# Redesigning a minibinder against Legionella ribonuclease 3

The target is the RNase III domain of ribonuclease 3 from Legionella pneumophila: LERLCRRLNYHFNNIAYLKQALTHCSAGSDNYERFEFLGDSILSFVIANELFNRFPLHSEGQLSRLRSFLVKGEMLAEIAREIGLGDYLFLGQGELRSGGFRRTSILADALEAILAAIYLDGG

The starting binder has 77 residues: GLYDAALVFFRIFERAFRRGRRPANALFDAMEREVDDDPDLSDEEKREIKESIREFREMYALFLELLVDANRRLRAR

In silico complex, binder last:
Amino acid sequence: LERLCRRLNYHFNNIAYLKQALTHCSAGSDNYERFEFLGDSILSFVIANELFNRFPLHSEGQLSRLRSFLVKGEMLAEIAREIGLGDYLFLGQGELRSGGFRRTSILADALEAILAAIYLDGG
Amino acid sequence: GLYDAALVFFRIFERAFRRGRRPANALFDAMEREVDDDPDLSDEEKREIKESIREFREMYALFLELLVDANRRLRAR
Repeated sequence: LERLCRRLNYHFNNIAYLKQALTHCSAGSDNYERFEFLGDSILSFVIANELFNRFPLHSEGQLSRLRSFLVKGEMLAEIAREIGLGDYLFLGQGELRSGGFRRTSILADALEAILAAIYLDGG
Repeated sequence: GLYDAALVFFRIFERAFRRGRRPANALFDAMEREVDDDPDLSDEEKREIKESIREFREMYALFLELLVDANRRLRAR
């Protein structure tokens, strides 16, 4: 996990947050689902905040279209692939055999969960 | 905290968009060629589809600008 933290350029105070964010429900009960829920809100906020400040003359409709494009699952999965996130996921045997480490939905959800982990870890 | 989460996200996103710029432009060019070559589309339909592709190109460029500026702003903090 040290390699992943370097790719994130973030050092966890409590690595348990990162481990939970990397855990698919197939691999354990302390998994990323609740972190994903929180991370979705964090992602939406940080994007909206940057759009609002950067493009003060854009309409709400234009800002909403930009935000929707950035938060699409396909986009999030590509971001996750940039850091090789699939290599670090904890998956159950069946999910691993079906190639879950490459699945768009899992990669996107885990990325959102990592954002929540960073939020929770930093205070 | 929230700022650390934002910084990680925008840093990784900028890197991905920067690396994907040339392949994305090649994909958009290919999509326009497929539209131009489609015998089942009217000239009006071709124009409408190509306008949507142009909007995606513009959106991609705006995202890269956003990501570069966000990273600079957040790193200065």

The site on the target is mostly helical. It offers nonpolar surface around V46, I47, L115 and I118, more around L66, F69, L70 and I79, and the charged side chains E50, R54, R65 and E82. Two binder helices lie against it. Below, target residues are identified as such, and all others belong to the binder.

All structures and effects on binding are computed predictions, not measurements.

## Design 1

Introducing Y3->F + F63->L is predicted to raise binding greatly. In helix 2, F63 touches only target L70, whereas L63 reaches target L66, F69 and L70; F17 also gains target L70. Position 3 makes no steady contact in either form, so a better fit of leucine is the likelier cause, although it is not tested alone. This design becomes the running best.

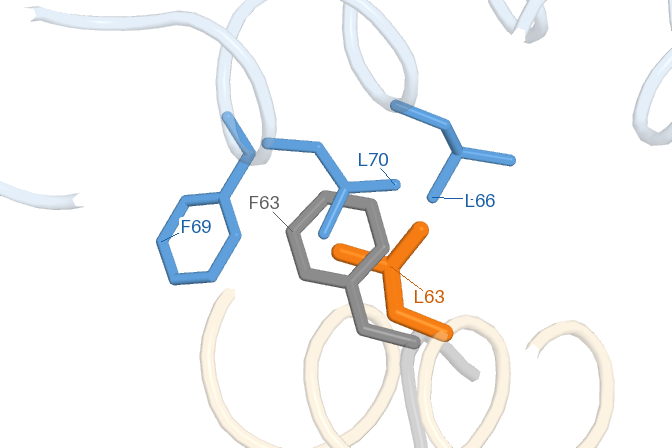
F63->L, with the old side chain in gray, the new one in orange, and target L66, F69 and L70 in blue. Dashes in these pictures mark polar contacts in a single prediction; the text follows the consensus of the predictions, so the two can differ.

## Design 2

When introduced into this binder, I12->Y + F17->G severely impairs predicted binding. In helix 1, I12 rests against target L8, I79 and I83, and F17 against target F69, L70 and M75. The variant cannot be placed reliably. Tyrosine may crowd the first patch, while glycine may loosen the helix.

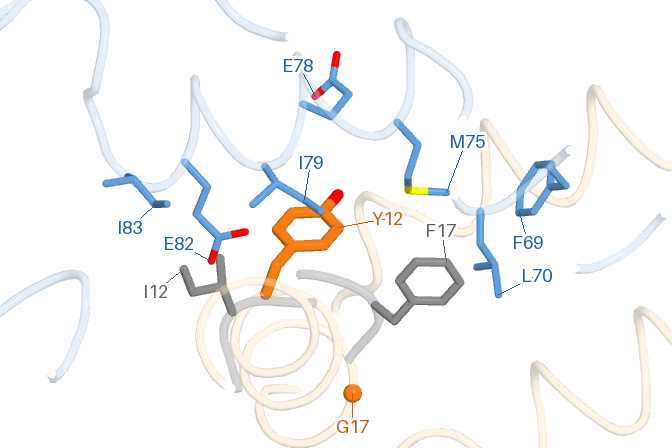
I12->Y + F17->G near target F69, L70, M75, I79 and I83.

## Design 3

In terms of predicted binding, A5->I + I12->W makes the binder far inferior to the running best. A5 originally touches target I118, and I12 the patch around target I79. No dependable complex emerges; one possibility is that the added bulk holds helix 1 off the surface.

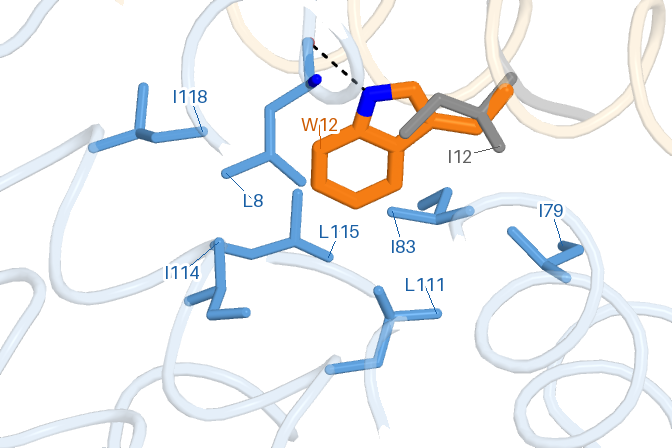
I12->W among target L8, I79, I83 and L111.

## Design 4

Introducing V8->D + L63->F + D69->R is expected to lower binding sharply, and the binder's position becomes uncertain. Aspartate puts a charge where valine meets target L8 and I118, phenylalanine undoes the earlier replacement, and arginine turns a salt-bridge partner of target R54 into a like charge. Any of these could contribute.

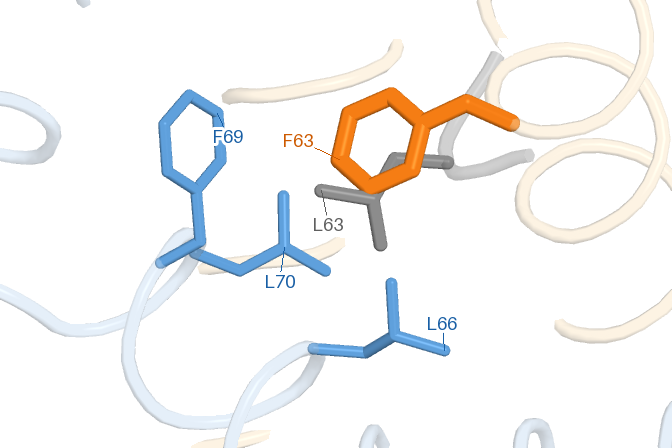
L63->F beside target L66, F69 and L70, with the variant laid onto the earlier pose.

## Design 5

When introduced together, F9->R + R11->Y + F17->I greatly impairs modelled binding. Beforehand, F9 contacts target L43, I47 and L115, R11 touches target N9, and F17 lies by target M75. No trustworthy arrangement results, perhaps because arginine's charge is costly to bury in the nonpolar surroundings of position 9.

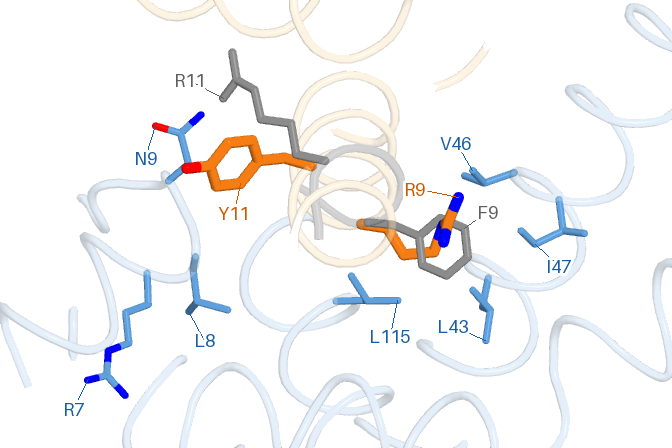
F9->R + R11->Y near target N9, L43, I47 and L115.

## Design 6

For predicted binding, L2->D + I12->F + R19->A + L63->N leaves the binder far below the running best, without a reliable pose. Polar groups replace leucines that face target F45, V46 and Y119 (position 2) and target L66, F69 and L70 (position 63), which plausibly weakens both patches. Alanine also cannot keep the salt bridge to target E82.

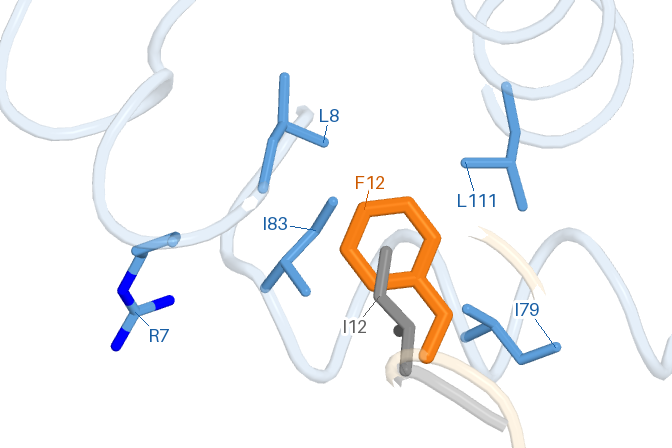
I12->F near target L8, I79 and I83.

## Design 7

Introducing R15->E + L63->F is predicted to lower binding greatly. E15 makes no steady contact, but it removes a positive charge near target R7, which might seem helpful. F63, however, keeps only target L70 and loses target L66 and F69. This mirrors design 1 and strengthens the inference that leucine suits this patch.

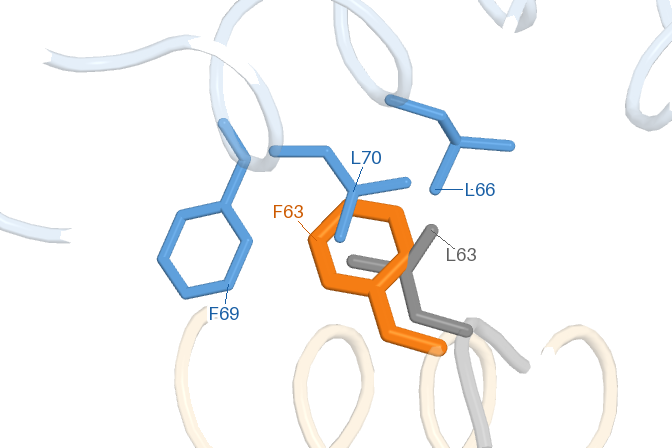
L63->F against target L66, F69 and L70.

## Design 8

When introduced into this binder, F10->E + F13->Y + R73->D severely impairs computed binding. F10 lies against target V46 and E50, and R73 pairs with that same glutamate, so the new acids may be repelled. Tyrosine adds a hydroxyl where F13 meets target L70, L76 and I79. The modelled complex is too uncertain to confirm either problem.

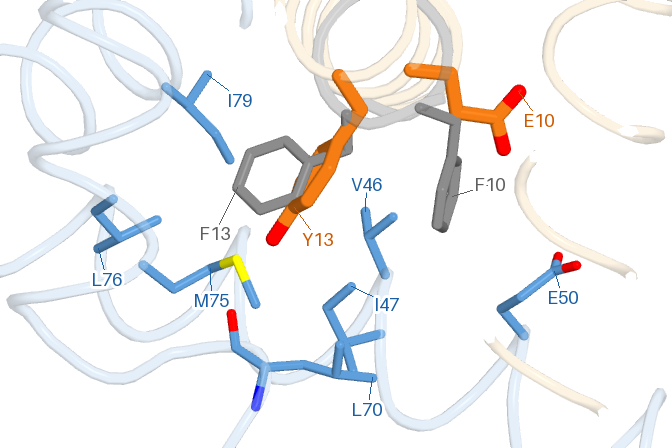
F10->E + F13->Y near target V46, E50, L70 and I79.

## Design 9

In terms of predicted binding, G1->S + A6->K makes the binder superior to the running best. S1 keeps the backbone hydrogen bonds to target I118 and Y119 and adds contact with target G122, while K6 stays on target V46. Nearby packing shifts: A5 gains target L115, and L2 loses target F45 and V46. A better seated amino terminus may explain the gain. Both replacements are carried forward.

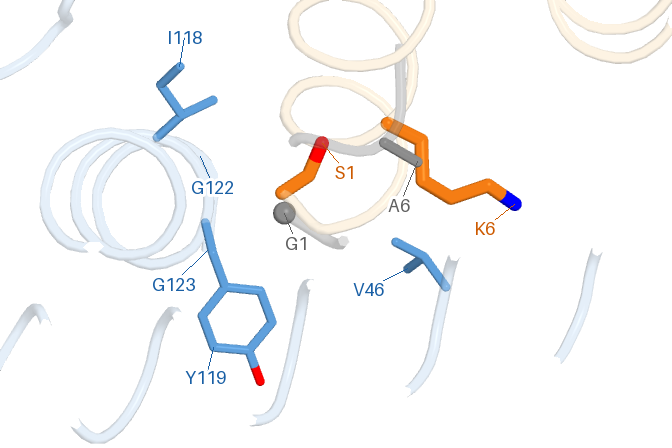
G1->S + A6->K with target V46, I118, Y119 and G122.

## Design 10

Introducing K6->V + Y60->W + L63->F is expected to lower binding steeply. K6 sits on target V46, while Y60 and L63 share target F69. Enlarging both of the latter may crowd that ring, though no credible pose is available to show it.

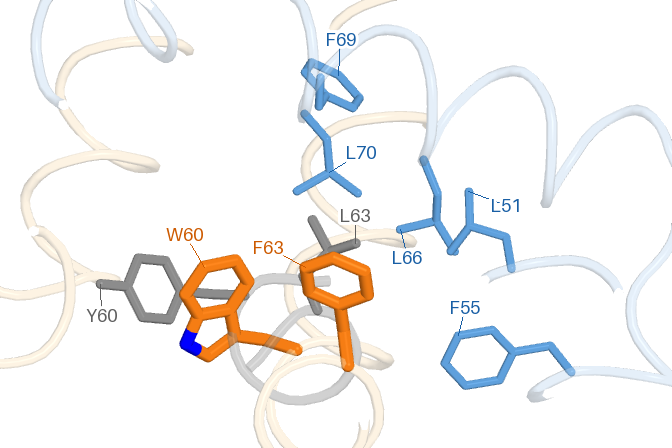
Y60->W + L63->F near target L66, F69 and L70.

## Design 11

When introduced together, F10->Y + E65->A greatly impairs predicted binding. Y10 gains a hydrogen bond to target E50 but loses target I47, and A65 gives up the salt bridge to target R54. A5 also leaves target L115 and I118. The new bond apparently does not repay these losses.

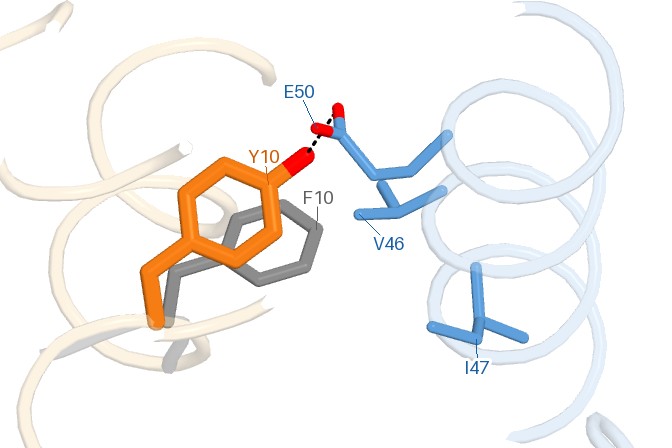
F10->Y beside target V46, I47 and E50.

## Design 12

In modelled binding, S1->G + A5->I + F56->D + L63->I makes the binder far inferior to the running best. I5 adds target I42 and Y119, and I63 keeps leucine's partners. However, G1 loses its backbone hydrogen bonds and D56 abandons target F69. These losses may outweigh the added packing.

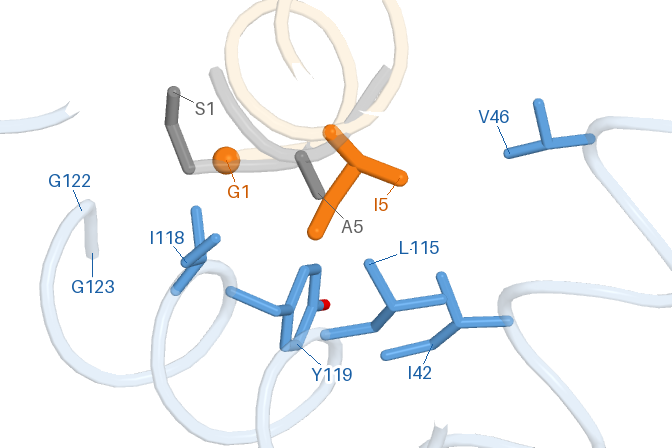
S1->G + A5->I near target I42, L115, I118, Y119 and G122.

## Design 13

Introducing S1->T + M59->Y is predicted to lower binding sharply. T1 keeps serine's contacts, and Y59 stays on target R65 and L66 while adding a hydrogen bond to the arginine. Helix 1 trades some contacts for others, but nothing clearly explains so large a drop.

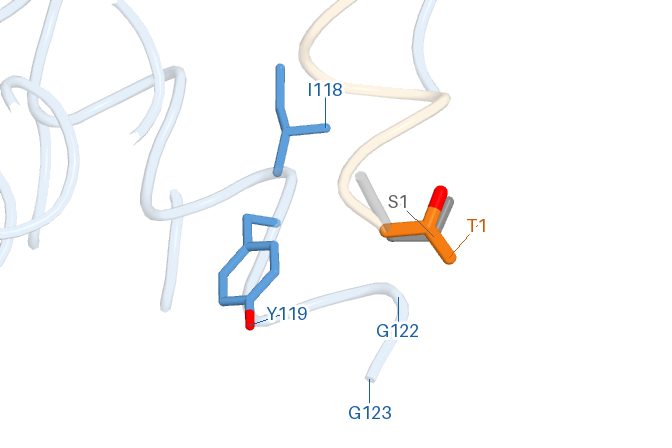
S1->T beside target I118, Y119, G122 and G123.

## Design 14

When introduced into this binder, F9->M + L66->Y + R73->N severely impairs predicted binding. M9 reaches target L43, V46 and I47. In helix 2, Y66 hydrogen-bonds to target E50 but loses target L51 and F55, and N73 loses the salt bridge to target E50. K6 takes up that glutamate, seemingly without making up for the changes in helix 2.

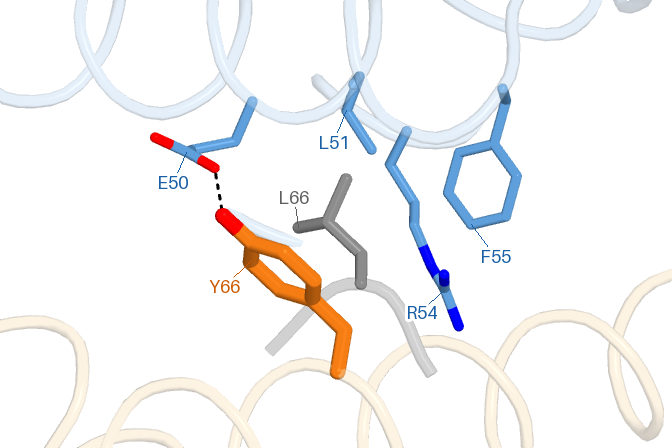
Binder L66->Y among target E50, L51, R54 and F55.

## Design 15

In terms of predicted binding, A5->M + I12->L + F56->Q makes the binder superior to the running best. M5 keeps target L115 and I118 and extends to target I42 and Y119. L12 retains target I79, and Q56 retains target F69. Isoleucine at position 5 reaches the same partners in design 12, so reach alone is no explanation; flexible methionine may suit the helix better, or the accompanying replacements may decide. All three are carried forward.

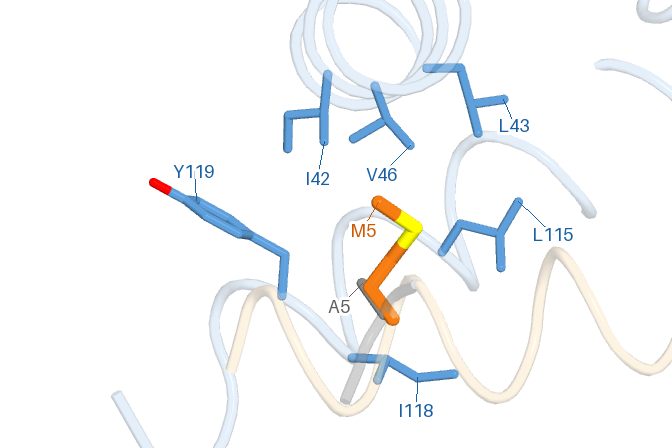
A5->M among target I42, L115, I118 and Y119.

## Design 16

Introducing D4->P + F9->A + F17->L + L27->R is predicted to raise binding. P4 keeps target Y10 and adds target I118, near the start of helix 1, where proline is usually tolerated. A9 keeps only target L115, L17 merely grazes the target, and position 27 still makes no steady contact. L2 regains target F45 and V46, so smaller side chains may let the helix settle differently. All four are carried forward.

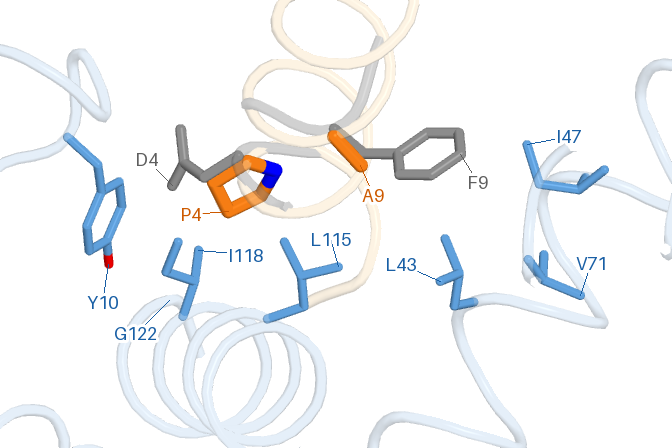
D4->P + F9->A near target Y10, L43, I47, L115 and I118.

## Design 17

When introduced together, S1->G + A16->L has essentially no effect on predicted binding. L16 adds target M75 and E78 to its contact with target I79, and G1 hydrogen-bonds through its backbone to target Y119 and G122. L2 loses target V46 and P4 loses target I118, perhaps cancelling the gains. Neither replacement is kept.

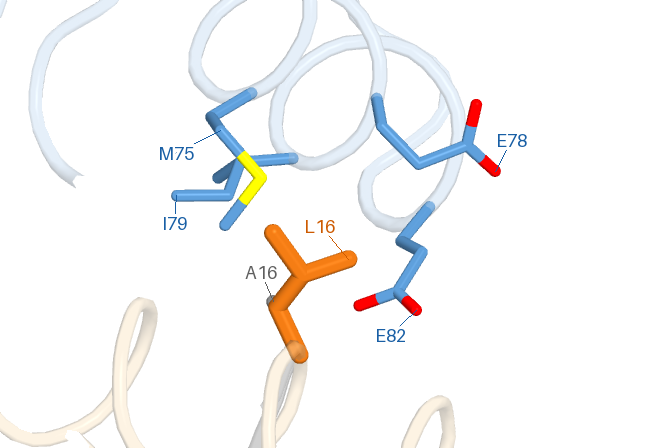
A16->L beside target M75, E78, I79 and E82.

## Design 18

For computed binding, V8->D + M59->N + L63->F + N71->I leaves the binder far below the running best. The binder shifts: D8 moves from target L8 and I118 to target Y10 and G123, while N59 and F63 leave target L66 and F69 and meet target M75. Position 71 has no steady contact in either form. Polar groups at two packing positions may help drive the displacement.

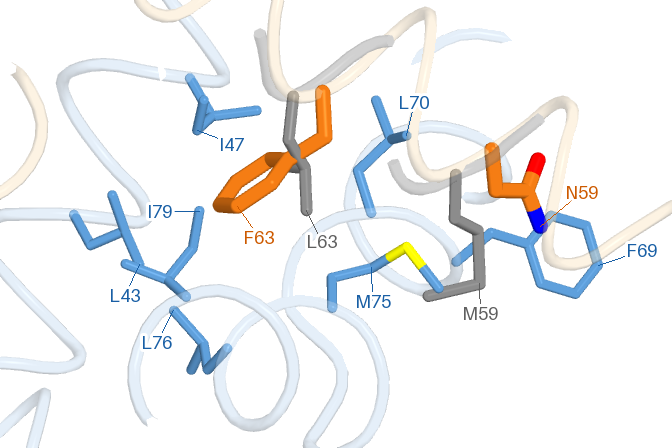
M59->N + L63->F near target I47, F69, L70 and M75, with the old binder laid onto the new pose.

## What the target wants from a binder

The best overall is design 16, which also carries the replacements of designs 1, 9 and 15. Its interface is modelled with confidence, and it is predicted to bind far better than the start.

Its sequence is: SLFPMKLVAFRLFERALRRGRRPANARFDAMEREVDDDPDLSDEEKREIKESIREQREMYALLLELLVDANRRLRAR

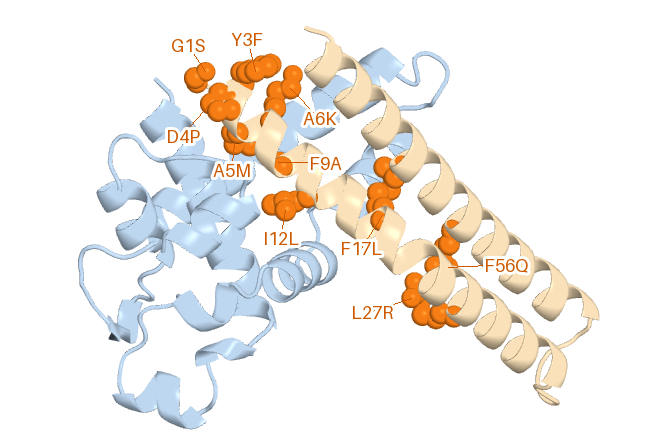
The final complex, with the target in pale blue, the binder in pale orange, and side chains that differ from the start as orange spheres.

The predictions favor a nonpolar face on each helix. In helix 1, L2, P4, M5, V8 and A9 cover the region around target V46, L115, I118 and Y119, while F10 and F13 meet target I47, and L12 meets target I79. S1 adds a backbone hydrogen bond. In helix 2, M59 and L63 cover target L66 and F69, and binder L66 rests on target L51 and F55. Leucine at position 63 is the best supported choice, whereas positions 9, 17 and 56 can do without aromatic rings.

The predictions also favor complementary charges: acids at 65 and 69 for target R54, and arginines at 73 and 19 for target E50 and E82, respectively. They disfavor aromatics at 12, phenylalanine at 63, charges at 2, 8, 9 and 10, and tyrosines that trade packing for a hydrogen bond at 10 or 66. Since every design combines replacements, each of these preferences remains an inference.